# Fitting an antibody to a VOC family protein

A glycine, with no side chain to shield its backbone, sits in a short loop between a helix and a strand. It belongs to our target, a VOC family protein from Enterobacterales, and an antibody Fv is modelled against the surface around it.

Target: MPGIIHHVSITCTDIAASQSFYQLLGFIPSKIYEDNQCIIVLLKGKNSCVELFNFKLVAIGKFEAKKLESIGLTHIGIKTDDLAITNGILTNAGYQCNEYQEARMGGFRYFFTSDPDGNLVEIIEEK

Starting antibody: VH: EVQLVESGGGLVQPGGSLRLSCAASGFTILLNLVHWVRQAPGKGLEWVASIFGLNDITYYADSVKGRFTISADTSKNTAYLQMNSLRAEDTAVYYCARVALVKTSFFALDYWGQGTLVTVSS VL: DIQMTQSPSSLSASVGDRVTITCRASQSITTKPAWYQQKPGKAPKLLIYSDTTLASGVPSRFSGSRSGTDFTLTISSLQPEDFATYYCQQYNLLDDLTLTFGQGTKVEIK

The predicted pose of the binder on its target:
Amino acid sequence: MPGIIHHVSITCTDIAASQSFYQLLGFIPSKIYEDNQCIIVLLKGKNSCVELFNFKLVAIGKFEAKKLESIGLTHIGIKTDDLAITNGILTNAGYQCNEYQEARMGGFRYFFTSDPDGNLVEIIEEK
Amino acid sequence: EVQLVESGGGLVQPGGSLRLSCAASGFTILLNLVHWVRQAPGKGLEWVASIFGLNDITYYADSVKGRFTISADTSKNTAYLQMNSLRAEDTAVYYCARVALVKTSFFALDYWGQGTLVTVSS
Amino acid sequence: DIQMTQSPSSLSASVGDRVTITCRASQSITTKPAWYQQKPGKAPKLLIYSDTTLASGVPSRFSGSRSGTDFTLTISSLQPEDFATYYCQQYNLLDDLTLTFGQGTKVEIK
């Protein structure tokens, strides 16, 4: 059987802030795990999940915002049915959104935003 | 102030249909998970259906699958429960409630409406 | 399906009594149960969420605890306004939604 991406995992400085951001993109809480070291929240979307981690007693390492040219995982692409509605939801909540772009490969429009920890998030509307 | 107000209950014959409304204020149903929960007279609470307005994902209890449809009109900030092929065992007070997705109380139904009575009787 | 079994189904108690209600999940659950209070003719009211956290405005005489699949609601000193029916609830959304309530525990005045 072909594989399907189940989730991406993100370690957060503030799990409530990250949850509030991804909720605006259609990801709702479905599971939680908690012990004395960490909290894990699985946010379920229509076809995939975003998994959030917060580590309680570990000093937070320095996070450097990713650029598209950085080696490694660069961003999360999230499909929407309506780019303008999603942009409005994000901007009304106080998040900064970049200007719309046409895909160089064709077939979709997009804009970038960032989650509360500065992870790049691409919002995509396909034709 | 967060409020949920149900309406549309009444007396209906078996096999009939009824549509319930849940008008929300103080929050947007677009960005929240809304549930219908019912309570038959003298009985406990039973979850019926849920909707997340942003992506229109819906969930149904097995006892109502194929007969009930939950929907939302985000422009009116109102959720609906269309109930078809009603049976006597569907007689209950129907509550709408929300899950507080933005607080640590997620997974819990923090606000409930007053309920609306549906009676299915010959 | 995950069953939530409450015990006892009813109890009689006097003002000032310590009351304990237990809810058992039929298998491990991946979220944290909540507790609700319901008075006759009224909607349920959230009492406790995330195992132990009191909802806003809930008196400190209410407490929750967990041991494995057993979840306990305790009222340390019962007051006249506490005569009601209490429900536990679990929520899980993995492949399909499992949102179930216990059968309820009616607390009556002795």
């Amino acid at each position: 059987m072909p594989g399907i991406i189940h989730h991406v995992s993100i370690t957060c400085t503030d799990i409530a802030a990250s949850q509030s951001f991804y909720q605006l993109l259609g990801f709702i809480p479905s599971k939680i795990y908690e012990d004395n070291q960490c909290i894990i929240v699985l946010l379920k979307g229509k076809n995939s999940c975003v998994e959030l981690f917060n580590f309680k007693l570990v000093a937070i390492g320095k996070f450097e915002a990713k650029k598209l040219e950085s080696i490694g995982l660069t961003h999360i692409g999230i499909k929407t049915d309506d780019l303008a509605i999603t942009n409005g939801i994000l901007t009304n909540a106080g998040y900064q959104c970049n200007e719309y772009q046409e895909a160089r490969m064709g077939g979709f429009r997009y804009f970038f935003t960032s989650d509360p920890d500065g992870n790049l998030v691409e919002i995509i509307e396909e034709k | 102030e967060v409020q949920l107000v149900e309406s549309g209950g009444g007396l209906v014959q078996p096999g009939g249909s009824l549509r319930l409304s849940c008008a929300a204020s103080g929050f947007t149903i677009l960005l929240n998970l809304v549930h219908w929960v019912r309570q038959a007279p003298g009985k406990g609470l039973e979850w019926v259906a849920s909707i997340f307005g942003l992506n229109d994902i819906t969930y149904y209890a097995d006892s109502v699958k194929g007969r009930f449809t939950i929907s939302a009109d985000t422009s009116k900030n109102t959720a609906y429960l269309q109930m078809n092929s009603l049976r006597a065992e569907d007689t209950a007070v129907y509550y709408c409630a929300r899950v507080a997705l933005v607080k640590t109380s997620f997974f819990a139904l923090d606000y409930w409406g007053q309920g609306t009575l549906v009676t299915v009787s010959s | 399906d995950i069953q939530m079994t409450q015990s006892p189904s009813s109890l009689s108690a006097s003002v000032g009594d310590r009351v304990t209600i237990t809810c058992r999940a039929s298998q491990s659950i991946t979220t944290k149960p909540a507790w609700y209070q319901q008075k006759p003719g009224k909607a349920p009211k959230l009492l406790i969420y995330s195992d132990t956290t009191l909802a806003s405005g809930v008196p400190s005489r209410f407490s929750g605890s967990r041991s494995g699949t057993d979840f306990t609601l305790t009222i340390s000193s019962l007051q006249p306004e506490d005569f009601a029916t209490y429900y536990c609830q679990q929520y899980n959304l993995l492949d399909d939604l499992t949102l179930t309530f216990g059968q309820g525990t009616k607390v009556e005045i002795k």

All structures and effects on binding here are a model's informed guesses, not measurements. H: and L: mark heavy- and light-chain residues, numbered sequentially along each chain; unprefixed residues belong to the target. Each round mutates the running best.

Round 1. What happens with H:L54→F, H:F107→L, L:Y91→N and L:N92→T together? H:L54 rests against L24, L25 and the loop glycine, G26. H:F107 touches P29, L:Y91 hydrogen-bonds to that proline's backbone, and L:N92 has no steady partner. Prediction: the variant scores below the start. It cannot be placed reliably, and no single mutation can be blamed.

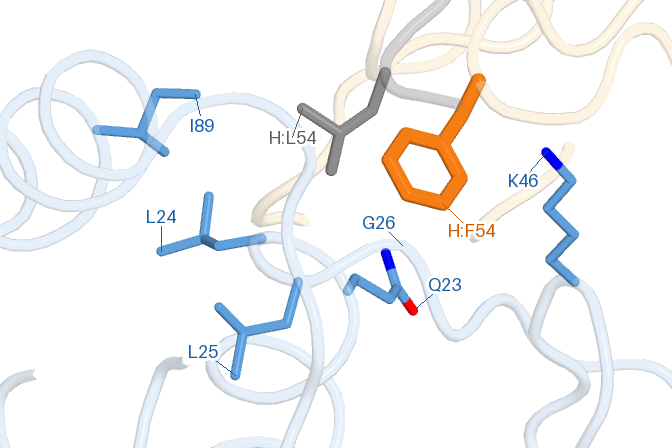
H:L54→F near L24, L25 and G26, with the old side chain gray, the new one orange and the target blue. In every panel, a dashed line is a polar contact in that particular model; a bond that most other predictions lack is treated as absent in the text.

Round 2. How does H:I57→T fare? This CDR-H2 isoleucine lies against G45 and K46. Prediction: deleterious, so the start remains the running best. The binding pose becomes uncertain. Threonine keeps the branched shape but adds a hydroxyl, which may suit this contact less than hydrocarbon does.

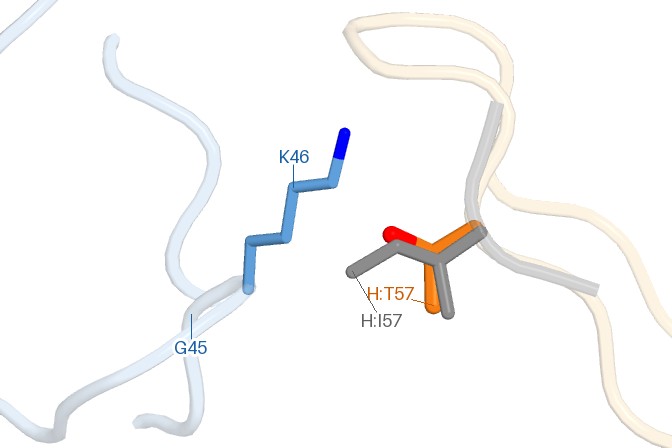
H:I57→T beside G45 and K46, with the variant laid onto the earlier pose.

Round 3. What does H:N55→S do? The asparagine, also in CDR-H2, hydrogen-bonds to the G26 backbone. Prediction: this is a better predicted binder and becomes the running best. Serine keeps the bond and also nestles against G26, while H:I57 loses touch with K46. The shorter side chain probably allows a closer approach to the glycine.

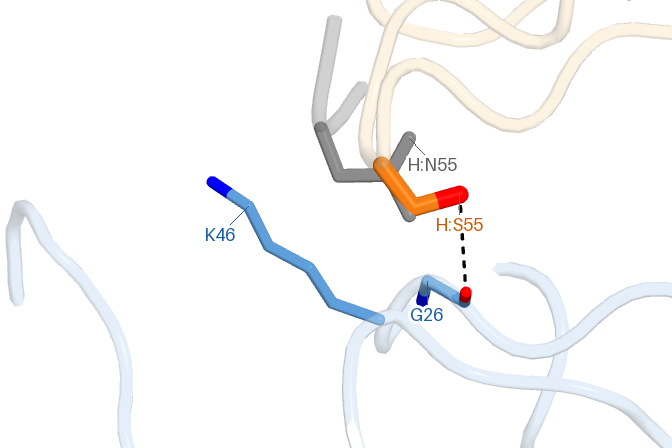
H:N55→S beside G26 and K46.

Round 4. What about H:L31→P, H:S55→D, H:L101→I and L:L93→Q? In the running best, H:L31 touches I89, H:S55 holds G26, and H:L101 meets Q23 and L24. L:L93 lies along P29 through I32, pairing backbones with I32. Prediction: the variant scores far below the running best. No dependable pose emerges, and the cost could come from any of these altered contacts.

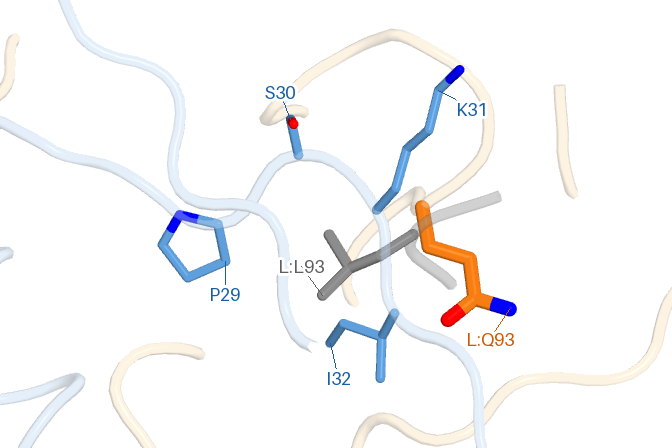
L:L93→Q beside P29, S30, K31 and I32.

Round 5. How do H:I57→V, H:F106→Y, H:F107→Y and L:T30→Y combine? H:I57 now contacts I28, K44 and G45. In CDR-H3, H:F106 has no steady partner and H:F107 rests on P29, while L:T30 grazes I32 and E34. Prediction: the set is beneficial, and all four carry forward. Valine keeps the isoleucine's partners, H:Y106 stays free, and H:Y107 only brushes P29. L:Y30 settles against I32 and E34. Elsewhere, H:Y59 gains contact with S30, and L:D96 pairs backbones with it. Fuller coverage of this strand may explain the gain, though credit cannot be divided.

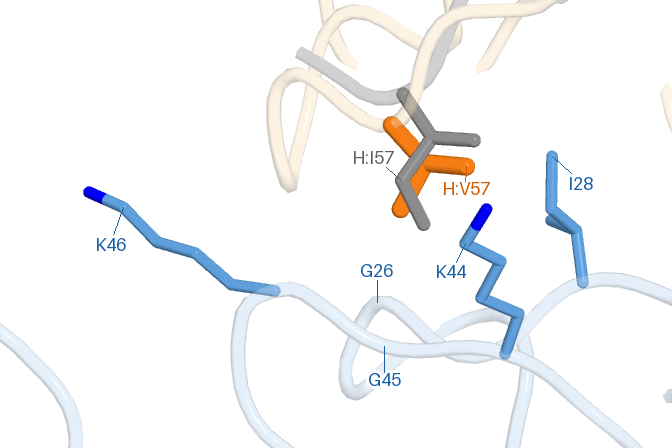
H:I57→V near I28, K44 and G45.

Round 6. What follows from H:L33→H? This CDR-H1 leucine leans on I28. Prediction: strongly deleterious. The model finds no convincing placement, plausibly because a polar ring is a poor substitute for leucine against a greasy isoleucine.

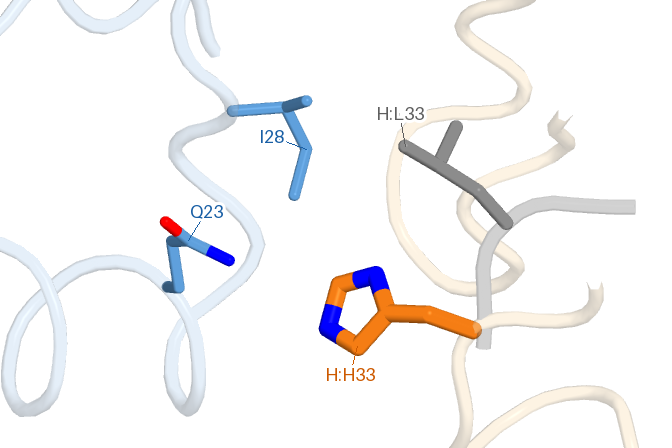
H:L33→H near Q23 and I28.

Round 7. Does H:Y106→W change anything? The tyrosine makes no lasting contact with the target. Prediction: about neutral, and tyrosine stays. Tryptophan only skims Q19, suggesting that this position lies at the fringe of the interface.

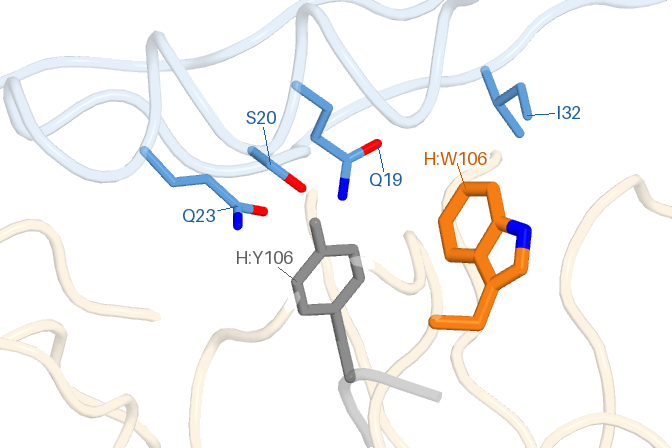
H:Y106→W near Q19, S20 and Q23.

Round 8. What is the effect of H:L54→Y? The leucine sits against L24, L25 and G26, where the helix ends. Prediction: a much poorer predicted binder. The antibody shifts, the tyrosine hydrogen-bonds to T80 instead, and H:L101 leaves Q23. The original spot may be too tight for a ring, which would also fit the phenylalanine in round 1.

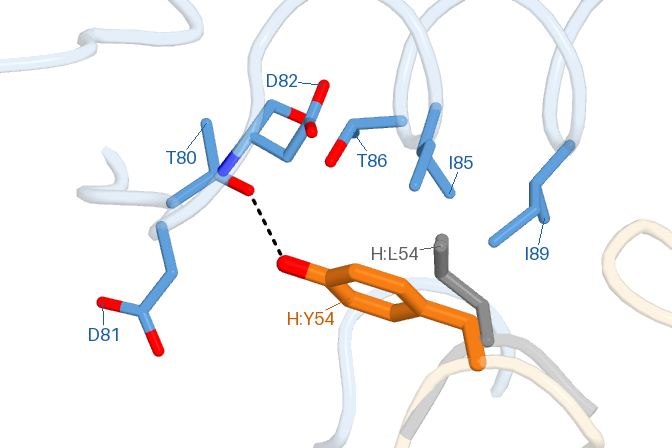
H:L54→Y near T80, I85 and I89, with the old binder laid onto the new pose.

Round 9. Where do H:F52→T, H:V57→I, H:Y107→F and L:Y30→W lead? H:F52 covers G26 and I28, and H:V57 meets I28, K44 and G45. H:Y107 brushes P29, and L:Y30 lies on I32 and E34. Prediction: far below the running best. H:F107 regains P29 and L:W30 spans Q19 and I32, but H:T52 misses G26 and H:I57 misses I28. H:S55 also loosens against G26, and H:Y59 leaves I28 and S30. The thinner CDR-H2 contact is a likely cause, though no mutation is isolated.

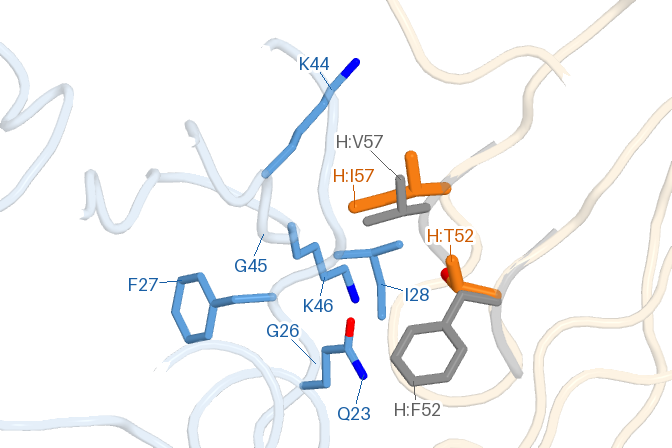
H:V57→I and H:F52→T around G26, I28, K44 and G45.

Round 10. And H:V57→P, H:L101→Y, L:Y30→W and L:D96→T? H:V57 and L:Y30 have the partners just described, and H:L101 touches Q23, hydrogen-bonding to it through its backbone. L:D96 pairs backbones with S30 and forms a salt bridge with K44. Prediction: the combination is strongly deleterious. Its pose is unresolved; the loss of the aspartate's charge is one of several suspects.

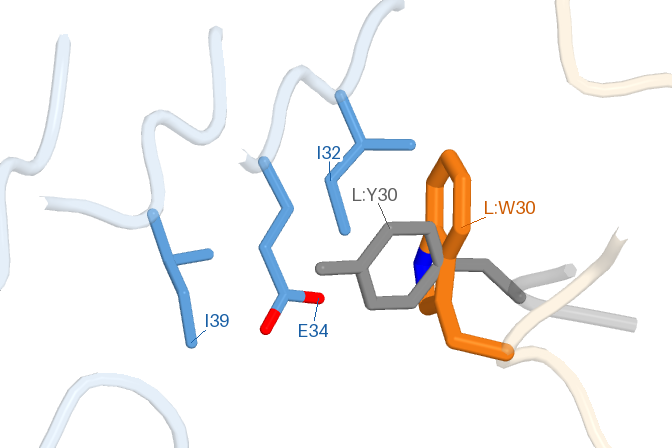
L:Y30→W near I32, E34 and I39, with the variant laid onto the earlier pose.

Round 11. What does L:D96→S do alone? This CDR-L3 aspartate links to both S30 and K44. Prediction: the mutant scores far below the running best. Serine holds neither partner, and the antibody slides. New contacts with Y95, Q23 and I15 appear, while H:L54 leaves L24, H:L101 leaves Q23 and L:L93 leaves S30. The charge pair probably anchors the loop, something a neutral side chain cannot reproduce.

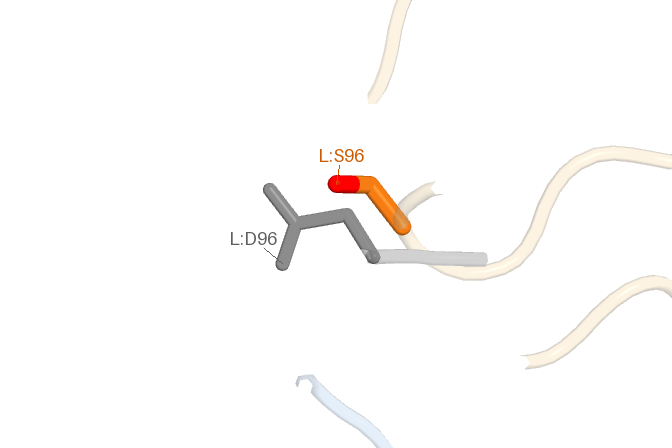
L:D96→S, with the old binder laid onto the new pose and no target residue close enough to draw.

Round 12. How does the model treat H:F52→M, H:S55→Y, H:K103→T and H:Y106→I? H:F52 and H:S55 both contact G26, and H:F52 also reaches I28. The other two have no steady partners. Prediction: a far poorer predicted binder. There is no trustworthy pose to inspect, but crowding at G26 from a tyrosine in place of serine is one possibility.

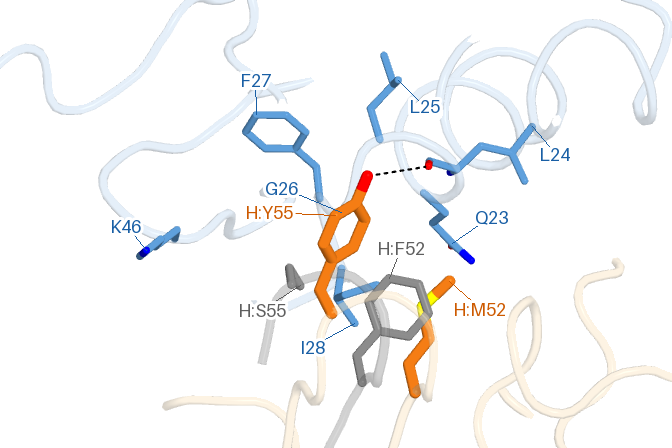
H:S55→Y and H:F52→M around G26, F27 and I28.

Round 13. What comes of H:L30→D, H:K103→N, H:Y106→Q and L:Y30→Q? H:L30 grazes I89, H:K103 and H:Y106 are unengaged, and L:Y30 covers I32 and E34. Prediction: deleterious. H:D30 loses I89, H:N103 just reaches Q19, H:Q106 stays free, and L:Q30 retains only I32. Less nonpolar contact may be responsible, though the mutations' effects cannot be separated.

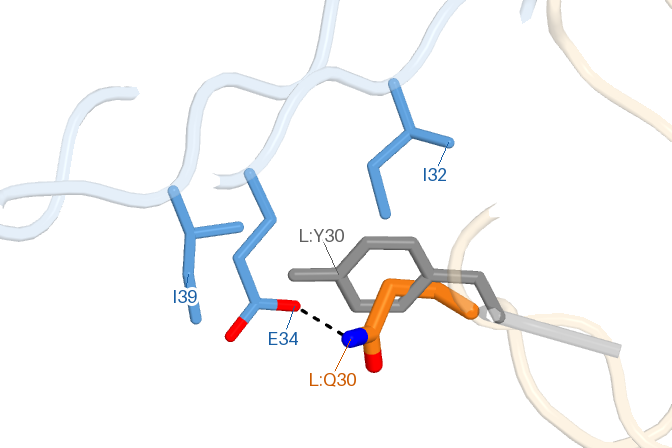
L:Y30→Q near I32, E34 and I39.

Round 14. Does L:D95→T matter? This CDR-L3 aspartate makes only glancing contact with S30. Prediction: it scores below the running best. Threonine brushes S30 and K31, H:Y107 gains hydrogen bonds to Q19 and Q23, and L:Y30 reaches I39. However, neighboring L:D96 loses its salt bridge with K44, which seems to outweigh those gains.

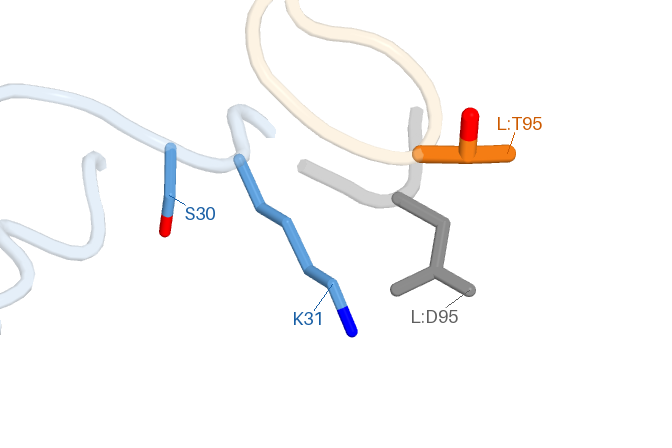
L:D95→T beside S30 and K31.

Round 15. What does H:F52→Y do? The phenylalanine ring lies over G26 and I28. Prediction: beneficial, and the mutation is kept. Tyrosine retains both contacts, touches Q23 and hydrogen-bonds to its backbone. H:Y107 also bonds to Q23, which H:L101 releases, and L:Y30 gains a hydrogen bond to Q19 and contact with V41. The added hydroxyl likely supplies a polar link without sacrificing the ring's fit.

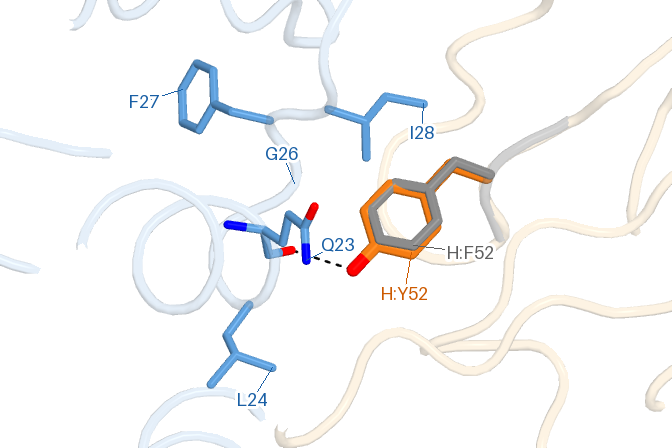
H:F52→Y near Q23, G26 and I28.

The overall best design carries H:F52→Y, H:N55→S, H:I57→V, H:F106→Y, H:F107→Y and L:T30→Y. It is a far better predicted binder than the start, although its modelled interface is only moderately confident.

Final antibody: VH: EVQLVESGGGLVQPGGSLRLSCAASGFTILLNLVHWVRQAPGKGLEWVASIYGLSDVTYYADSVKGRFTISADTSKNTAYLQMNSLRAEDTAVYYCARVALVKTSYYALDYWGQGTLVTVSS VL: DIQMTQSPSSLSASVGDRVTITCRASQSIYTKPAWYQQKPGKAPKLLIYSDTTLASGVPSRFSGSRSGTDFTLTISSLQPEDFATYYCQQYNLLDDLTLTFGQGTKVEIK

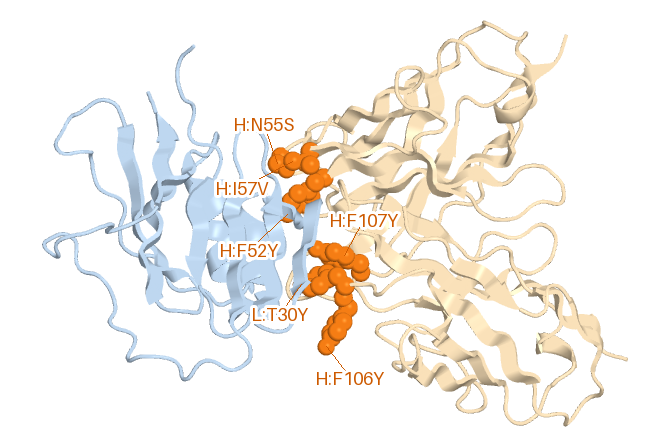
The final complex, with the target pale blue, the binder pale orange and side chains that differ from the start as orange spheres.

What does this target want? Around G26, the predictions favor a close-fitting CDR-H2: tyrosine at H:52 to reach the Q23 backbone, leucine at H:54 against L24 and L25, and a small hydrogen-bonding serine at H:55. Around I28, they favor nonpolar side chains at H:33 and H:57, supported by H:Y59.

Along the strand from P29 to I32, the favored design has L:L93 and L:D96 pairing backbones with the target, the aspartate also bridging to K44. Tyrosines at H:107 and L:30 hydrogen-bond to the helix glutamines, though neither substitution was tested alone. H:106 accepts tyrosine or tryptophan about equally.

The predictions argue against a bulky ring at H:54, polar replacements at H:33 or H:57, and removing the charge at L:95 or L:96. New contacts elsewhere do not appear to compensate for losing the K44 salt bridge.